# Fitting a minibinder to a MarR-type helix-turn-helix protein

The target's only cysteine sat in the binding site, on a helical surface dotted with lysines and bordered by short strands and a loop. That target was an HTH marR-type domain-containing protein from Alteromonadales.

Target sequence: MKIDLATFLPYQLTNVATRVSNDFAEVYQTKYGLNIPQWRILANLAQYGQSNAKDLCTQANMDKSTVSRAVKVLIDKGLVRSELNEQDKRAALLVLSQVGQNLYENIAPDALNWEKQLLSTLTNEEYEVLVSIFEKLNNKLKA

The starting minibinder, 65 residues long: GPEIDVAAFRAGDHKEKGDMAWPYVFDLIIMGELPEADAERYDQYIDDFDDSGLIRAAEEILAAQ

Folding the sequences together gives this model.
Amino acid sequence: MKIDLATFLPYQLTNVATRVSNDFAEVYQTKYGLNIPQWRILANLAQYGQSNAKDLCTQANMDKSTVSRAVKVLIDKGLVRSELNEQDKRAALLVLSQVGQNLYENIAPDALNWEKQLLSTLTNEEYEVLVSIFEKLNNKLKA
Amino acid sequence: GPEIDVAAFRAGDHKEKGDMAWPYVFDLIIMGELPEADAERYDQYIDDFDDSGLIRAAEEILAAQ
């Protein structure tokens, strides 16, 4: 029995996700000088308001070395800052600075427009099925 | 500054120690609470995925306190 990689779901998902991420990166790399890990951290901090390094690994689906390098660059650029969590000193809090928030707000409309253009190849029905498929797979794997 | 649950860290197996050491050491690095030479050396352990190095780093930090 042999796996046909072209139709094996893990490889199909990885290939599409990589192509999506690389094409999307054009939105923020050329104009704002961010790489993919840096953008992912900015976006997750914008979504959650704050995070710690361990949770960023999970949220951004990135290993600790990649998170470490990206966070340090973002702090050096003044886009992210660290704070002591007075309620739990076992995890420093990472938040967007005001400059980081402003940058995110500049990128977000372009990101949403890019997404709209990508999704324009789908019918409304296809989009709804796609969302349902993601939900079903995520729920199966959560357990 | 950043803290670690010392009892849990010392009681943990290698994987558990590594999982605790990384965020502790990393938080101290980004908060600027380590001498620069130590921060640079420990940061290399993160880049190299060196959990044994990170565990030793956490022990060195605790011993200096």

All structures and outcomes here were computed rather than measured, so read every effect on binding as a prediction.

At the outset, the binder's second helix laid Trp22 against that cysteine, Cys57, and presented Phe26, Asp27, Ile30 and Met31 further along. Binder residues Asp43, Asp47 and Asp51 paired with the target's Lys72, Arg69 and Lys64, respectively. Each candidate was made from the best design so far, which we will call the current lead.

## The second helix and its acidic neighbours

The first candidate, E3Q/I4D/I30N, scored far below the starting design. Binder Ile30 had rested on target Ile75, binder Glu3 had shared a backbone hydrogen bond with target Lys89, and binder Ile4 had no lasting contact. Now the binder could not be placed reliably. A polar amide facing a hydrophobic partner was a plausible cause, though three mutations came together.

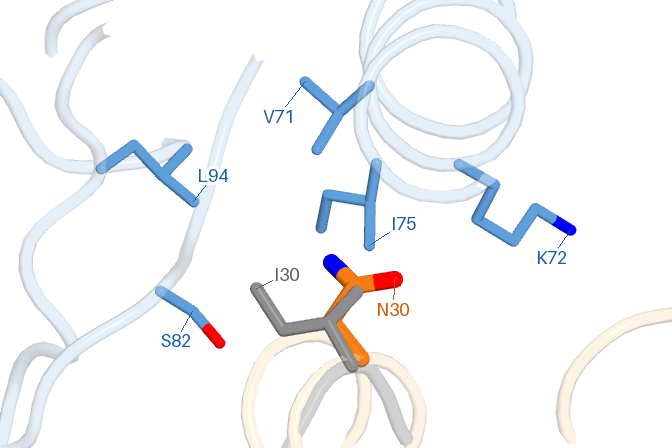
I30N, overlaid on the earlier pose near target Val71, Ile75 and Leu94, with the old side chain gray, the new one orange and target residues blue. Each close-up shows one of several predicted models, with close polar atoms joined by dashes; the text counts only contacts that most of the models share.

D47L was predicted to destabilize the complex severely. On the binder's third helix, Asp47 had formed a salt bridge with target Arg69, and with leucine there no dependable pose emerged. This positively charged patch probably suited an acid better than a hydrocarbon.

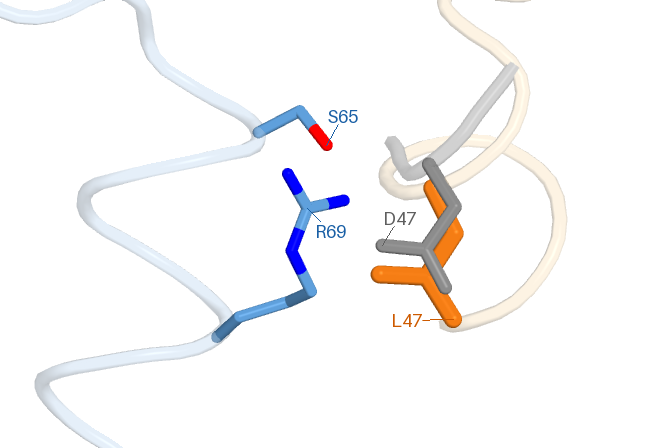
D47L beside target Ser65 and Arg69.

With D27S, the modelled interface improved, giving a new lead. The serine kept the aspartate's hydrogen bond to the backbone of target Ala92 and also nestled against Ala91. Elsewhere, binder Phe26 reached target Lys72, while binder Met31 left target Ser82. A small, neutral hydroxyl may have fitted this loop more easily than a carboxylate.

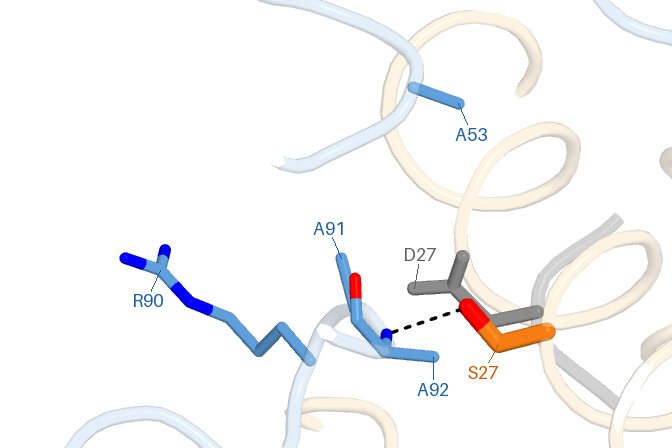
D27S beside target Arg90, Ala91 and Ala92.

Predicted binding was much weaker for I30Q/F49Y/D51N. In the lead, binder Ile30 touched target Ile75 and Ser82, binder Phe49 lay on target Asp63 and Ser65, and binder Asp51 paired with target Lys64. The candidate had no trustworthy placement. Added polarity and a lost charge were both suspects, and could not be separated.

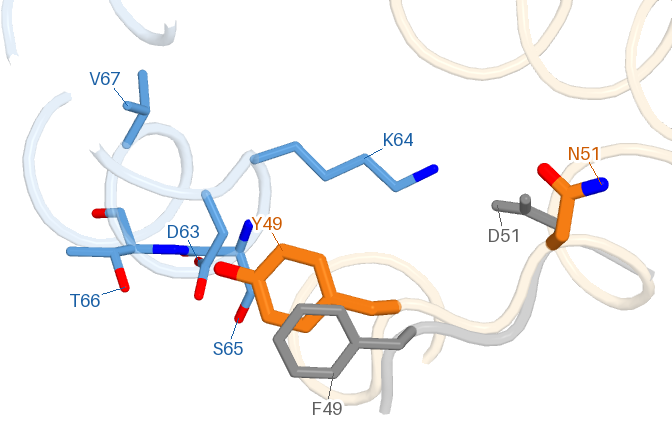
F49Y/D51N, overlaid on the earlier pose near target Asp63, Lys64 and Ser65.

D13N/E40A/F49G scored above the current lead and replaced it. Binder positions 13 and 40 made no steady contact before or after. Glycine at loop position 49 gave up the ring's packing on target Asp63 and Ser65, while binder Asp19 gained a salt bridge to target Lys64. Perhaps a more flexible loop let the binder settle, but no single mutation could take the credit.

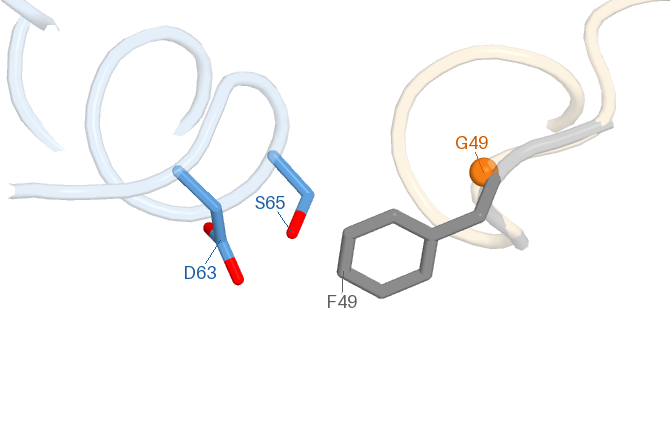
F49G beside target Asp63 and Ser65.

D47E left predicted binding about the same and was not kept. By now, binder Asp47 only grazed target Ser65, Arg69 and Lys72. The longer glutamate lay against Arg69 and restored the salt bridge, a gain possibly offset by the cost of ordering a flexible side chain.

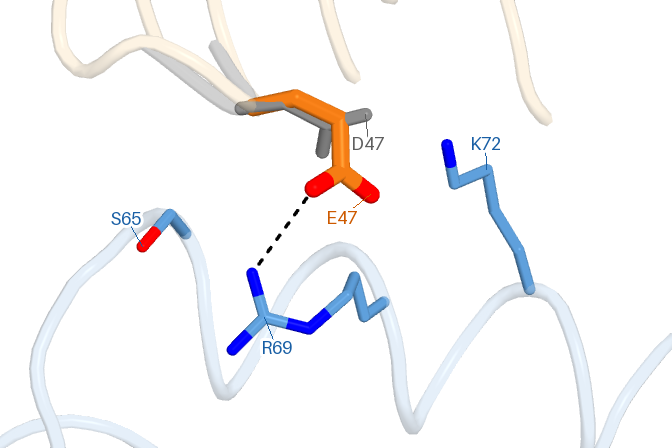
D47E among target Ser65, Arg69 and Lys72.

## The target's strand and helical face

M31W was expected to be a far weaker binder. Like methionine, tryptophan touched target Glu83, Leu84 and Ala92, but other contacts along the second helix gave way. Binder Trp22 lost a hydrogen bond to target Ser68, and binder Ser27 and Ile30 lost their packing on target Ala92 and Ser82, respectively. The bulky ring may have nudged the helix out of place.

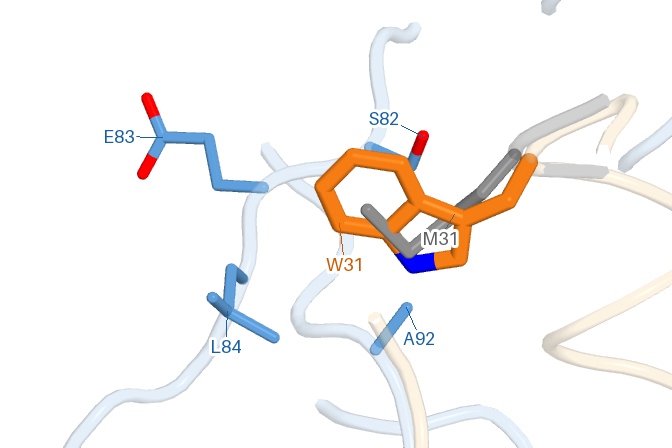
M31W beside target Glu83, Leu84 and Ala92.

The modelled interface deteriorated sharply with M31A/I46N/D47Q. No reliable pose was found. Alanine removed most of the side chain that had covered target Glu83, Leu84 and Ala92, whereas binder Ile46 and Asp47 had only brushed the target. Lost packing, lost charge or a disturbed third helix could each have contributed.

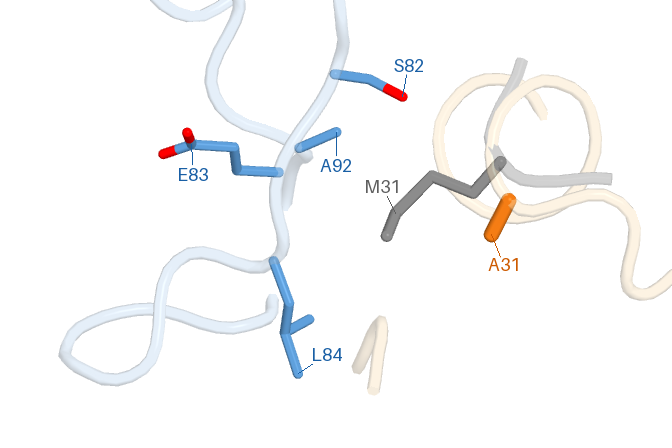
M31A, overlaid on the earlier pose near target Glu83, Leu84 and Ala92.

M31Y scored far below the current lead. Tyrosine kept methionine's partners, added target Ser82 and donated or accepted a hydrogen bond at the backbone of target Glu83, so the contacts did not explain the result. Taken with tryptophan, it suggested that this spot preferred a pliable chain to a rigid ring.

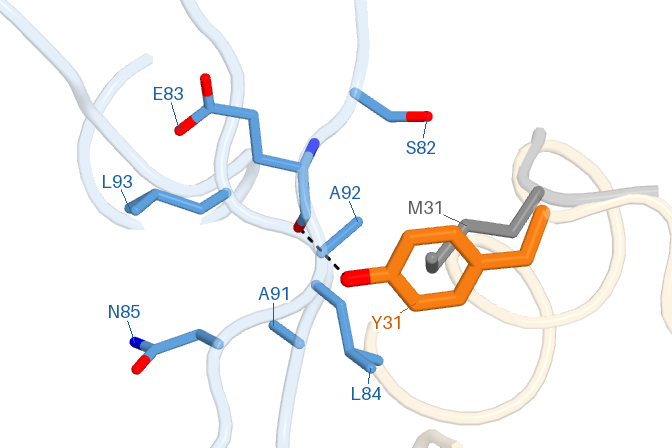
M31Y beside target Ser82, Glu83, Leu84 and Ala92.

I46V/D47E scored about level with the current lead, which stayed in place. Valine, like isoleucine, merely skimmed the target. Binder Glu47 leaned on target Arg69 and Lys72, making a backbone hydrogen bond with the first and a salt bridge with the second. Meanwhile, binder Asp19 lost its bridge to target Lys64, so gains and losses may have cancelled.

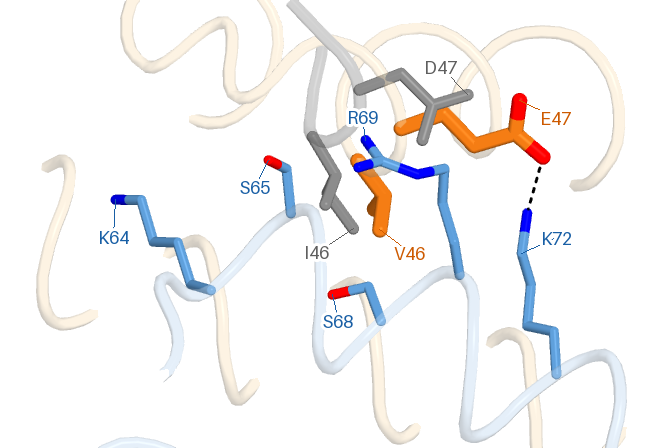
I46V/D47E near target Ser65, Ser68, Arg69 and Lys72.

F26N was predicted to destabilize the complex greatly. From the second helix, the phenyl ring had spanned target Ala53, Ser68, Val71 and Lys72; asparagine offered only a hydrogen bond to Ser68. Binder Asp19, Trp22 and Ile30 also lost their respective links to target Lys64, Ser68 and Ser82. A small amide apparently could not replace that broad nonpolar surface.

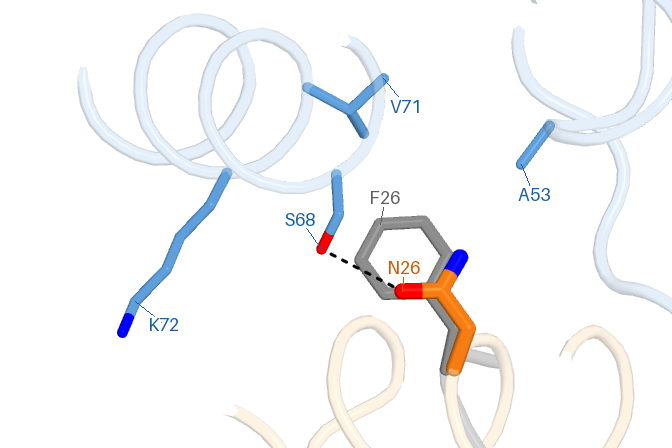
F26N among target Ala53, Ser68, Val71 and Lys72.

For D43H, predicted binding was weaker. Histidine on the third helix touched target Ser68, Arg69 and Lys72, but lacked the aspartate's salt bridge to Lys72. Complementary charge seemed to matter more here than wider contact.

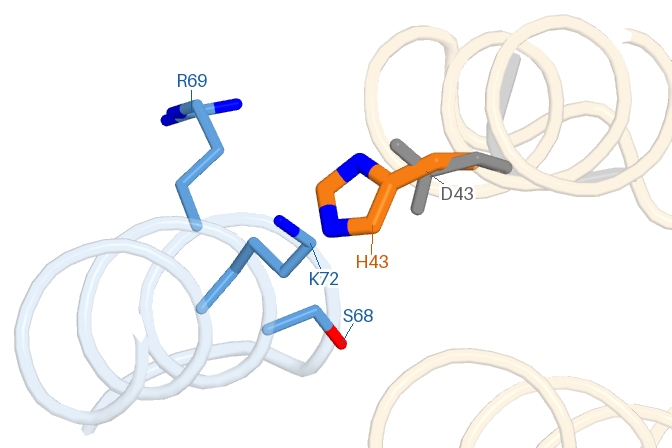
D43H beside target Ser68, Arg69 and Lys72.

F26Y made the modelled interface deteriorate badly. Tyrosine still met target Ala53, Ser68 and Val71, and it hydrogen-bonded to the Ser68 backbone. However, it no longer touched target Lys72, and binder Asp19 parted from target Lys64. The site probably had little room for an extra hydroxyl, even with a hydrogen bond on offer.

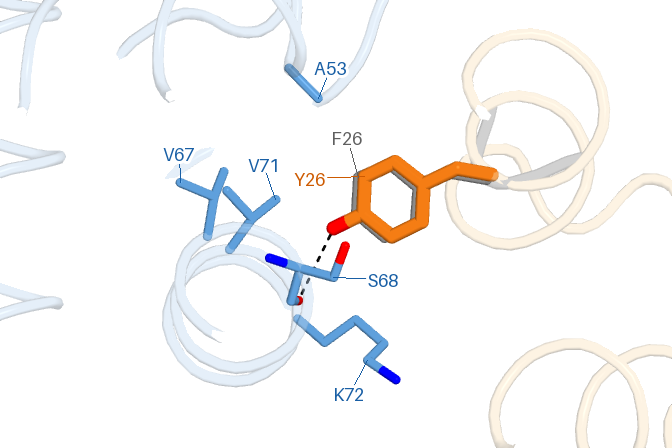
F26Y among target Ala53, Ser68, Val71 and Lys72.

## Around target Lys54 and the binder's amino terminus

P23L was predicted to stabilize the complex and became the current lead. Proline on the second helix had scarcely reached target Arg90 and Ala91, whereas leucine settled against target Lys54 and Ala91. Binder Ile30 gained a backbone hydrogen bond with target Ser82 and contact with target Ala92, and binder Met31 returned to Ser82. Leucine likely filled a gap, and replacing proline may also have steadied the helix.

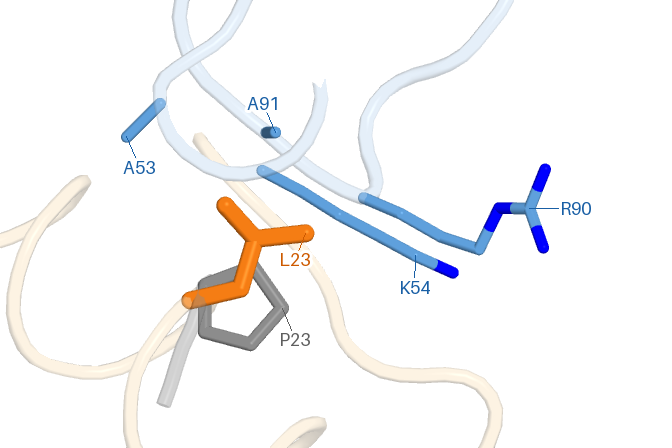
P23L near target Lys54, Arg90 and Ala91.

E3W/D19P/M31F was expected to be a much weaker binder. The whole pose changed. Binder residue 3 moved from target Lys89 to Lys64, Ser65 and Ser68, and proline at 19 lost the salt bridge to target Lys64. Binder residue 31 left the strand for the helical patch around target Cys57. So broad a rearrangement could not be pinned on one mutation.

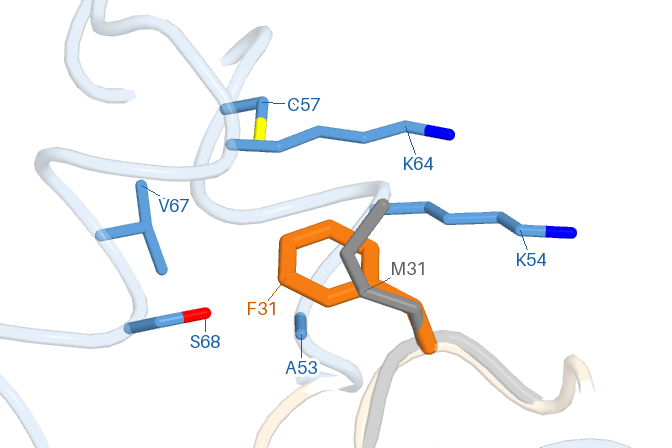
M31F near target Ala53, Cys57 and Lys64, with the old binder overlaid on the new pose.

Predicted binding was stronger with W22F/E33K, which took over as lead. The smaller ring kept target Ala53 and Lys64 but gave up Lys54, Cys57 and the hydrogen bond to Ser68. Binder loop position 33 had no steady contact either way. Binder Pro2 gained target Leu84 and binder Asp19 gained target Lys54, although binder Lys15 also approached that like charge. Binder Ile30 and Met31 lost some contacts with the target's strand. This mixed picture neither explained the gain nor singled out a mutation.

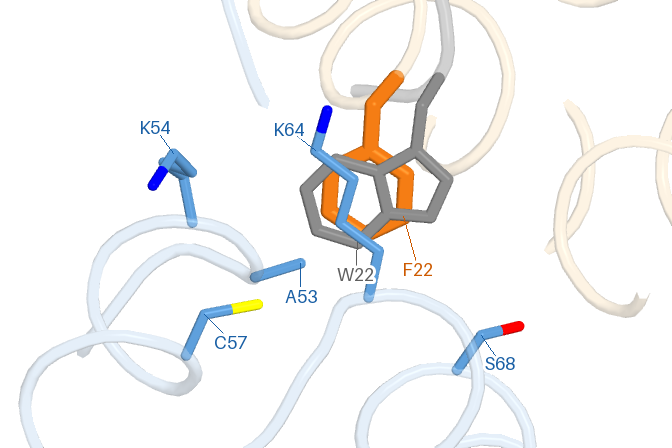
W22F near target Ala53, Lys54, Cys57 and Lys64.

G1M left the modelled interface essentially unchanged and was not adopted. At the binder's tip, methionine only brushed target Leu84 and Lys89, as glycine had, so the added side chain presumably found little to hold.

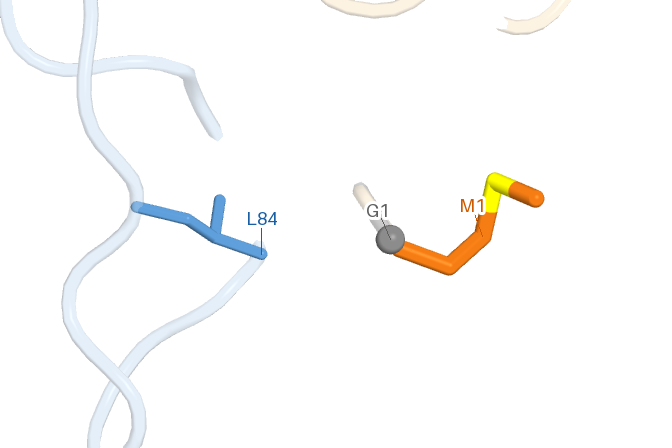
G1M beside target Leu84.

## The interface as a whole

The best design overall carried D13N/W22F/P23L/D27S/E33K/E40A/F49G. It scored far above the starting design, and its interface was predicted with confidence.

Final sequence: GPEIDVAAFRAGNHKEKGDMAFLYVFSLIIMGKLPEADAARYDQYIDDGDDSGLIRAAEEILAAQ

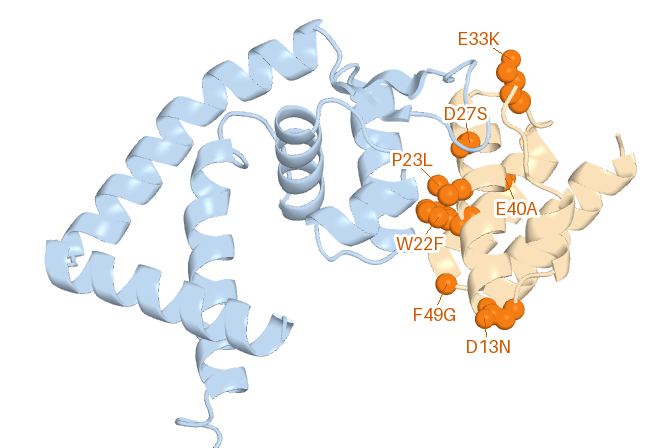
The final complex, with the target pale blue, the binder pale orange and side chains that differ from the start as orange spheres.

So what did this target want? The predictions favored a largely nonpolar face on the binder's second helix. Phe26 covered the patch around target Ala53 and Val71, Leu23 reached target Lys54 and Ala91, and flexible Met31 lay on target Leu84 and Ala92. Among them, small, polar Ser27 hydrogen-bonded to the target's loop backbone. Binder Phe22 and Ile30 completed the face, though neither position was tested alone.

Around that face, the predictions favored acids opposite the target's positive charges: Asp43 for target Lys72, either aspartate or glutamate at 47 near target Arg69 and, on less direct evidence, Asp19 and Asp51 for target Lys64. They disfavored an amide or an added hydroxyl at binder position 26, large aromatics at 31, and loss of the acid at 43 or 47. An extra hydrogen bond or a wider footprint was, by itself, no promise of stronger predicted binding.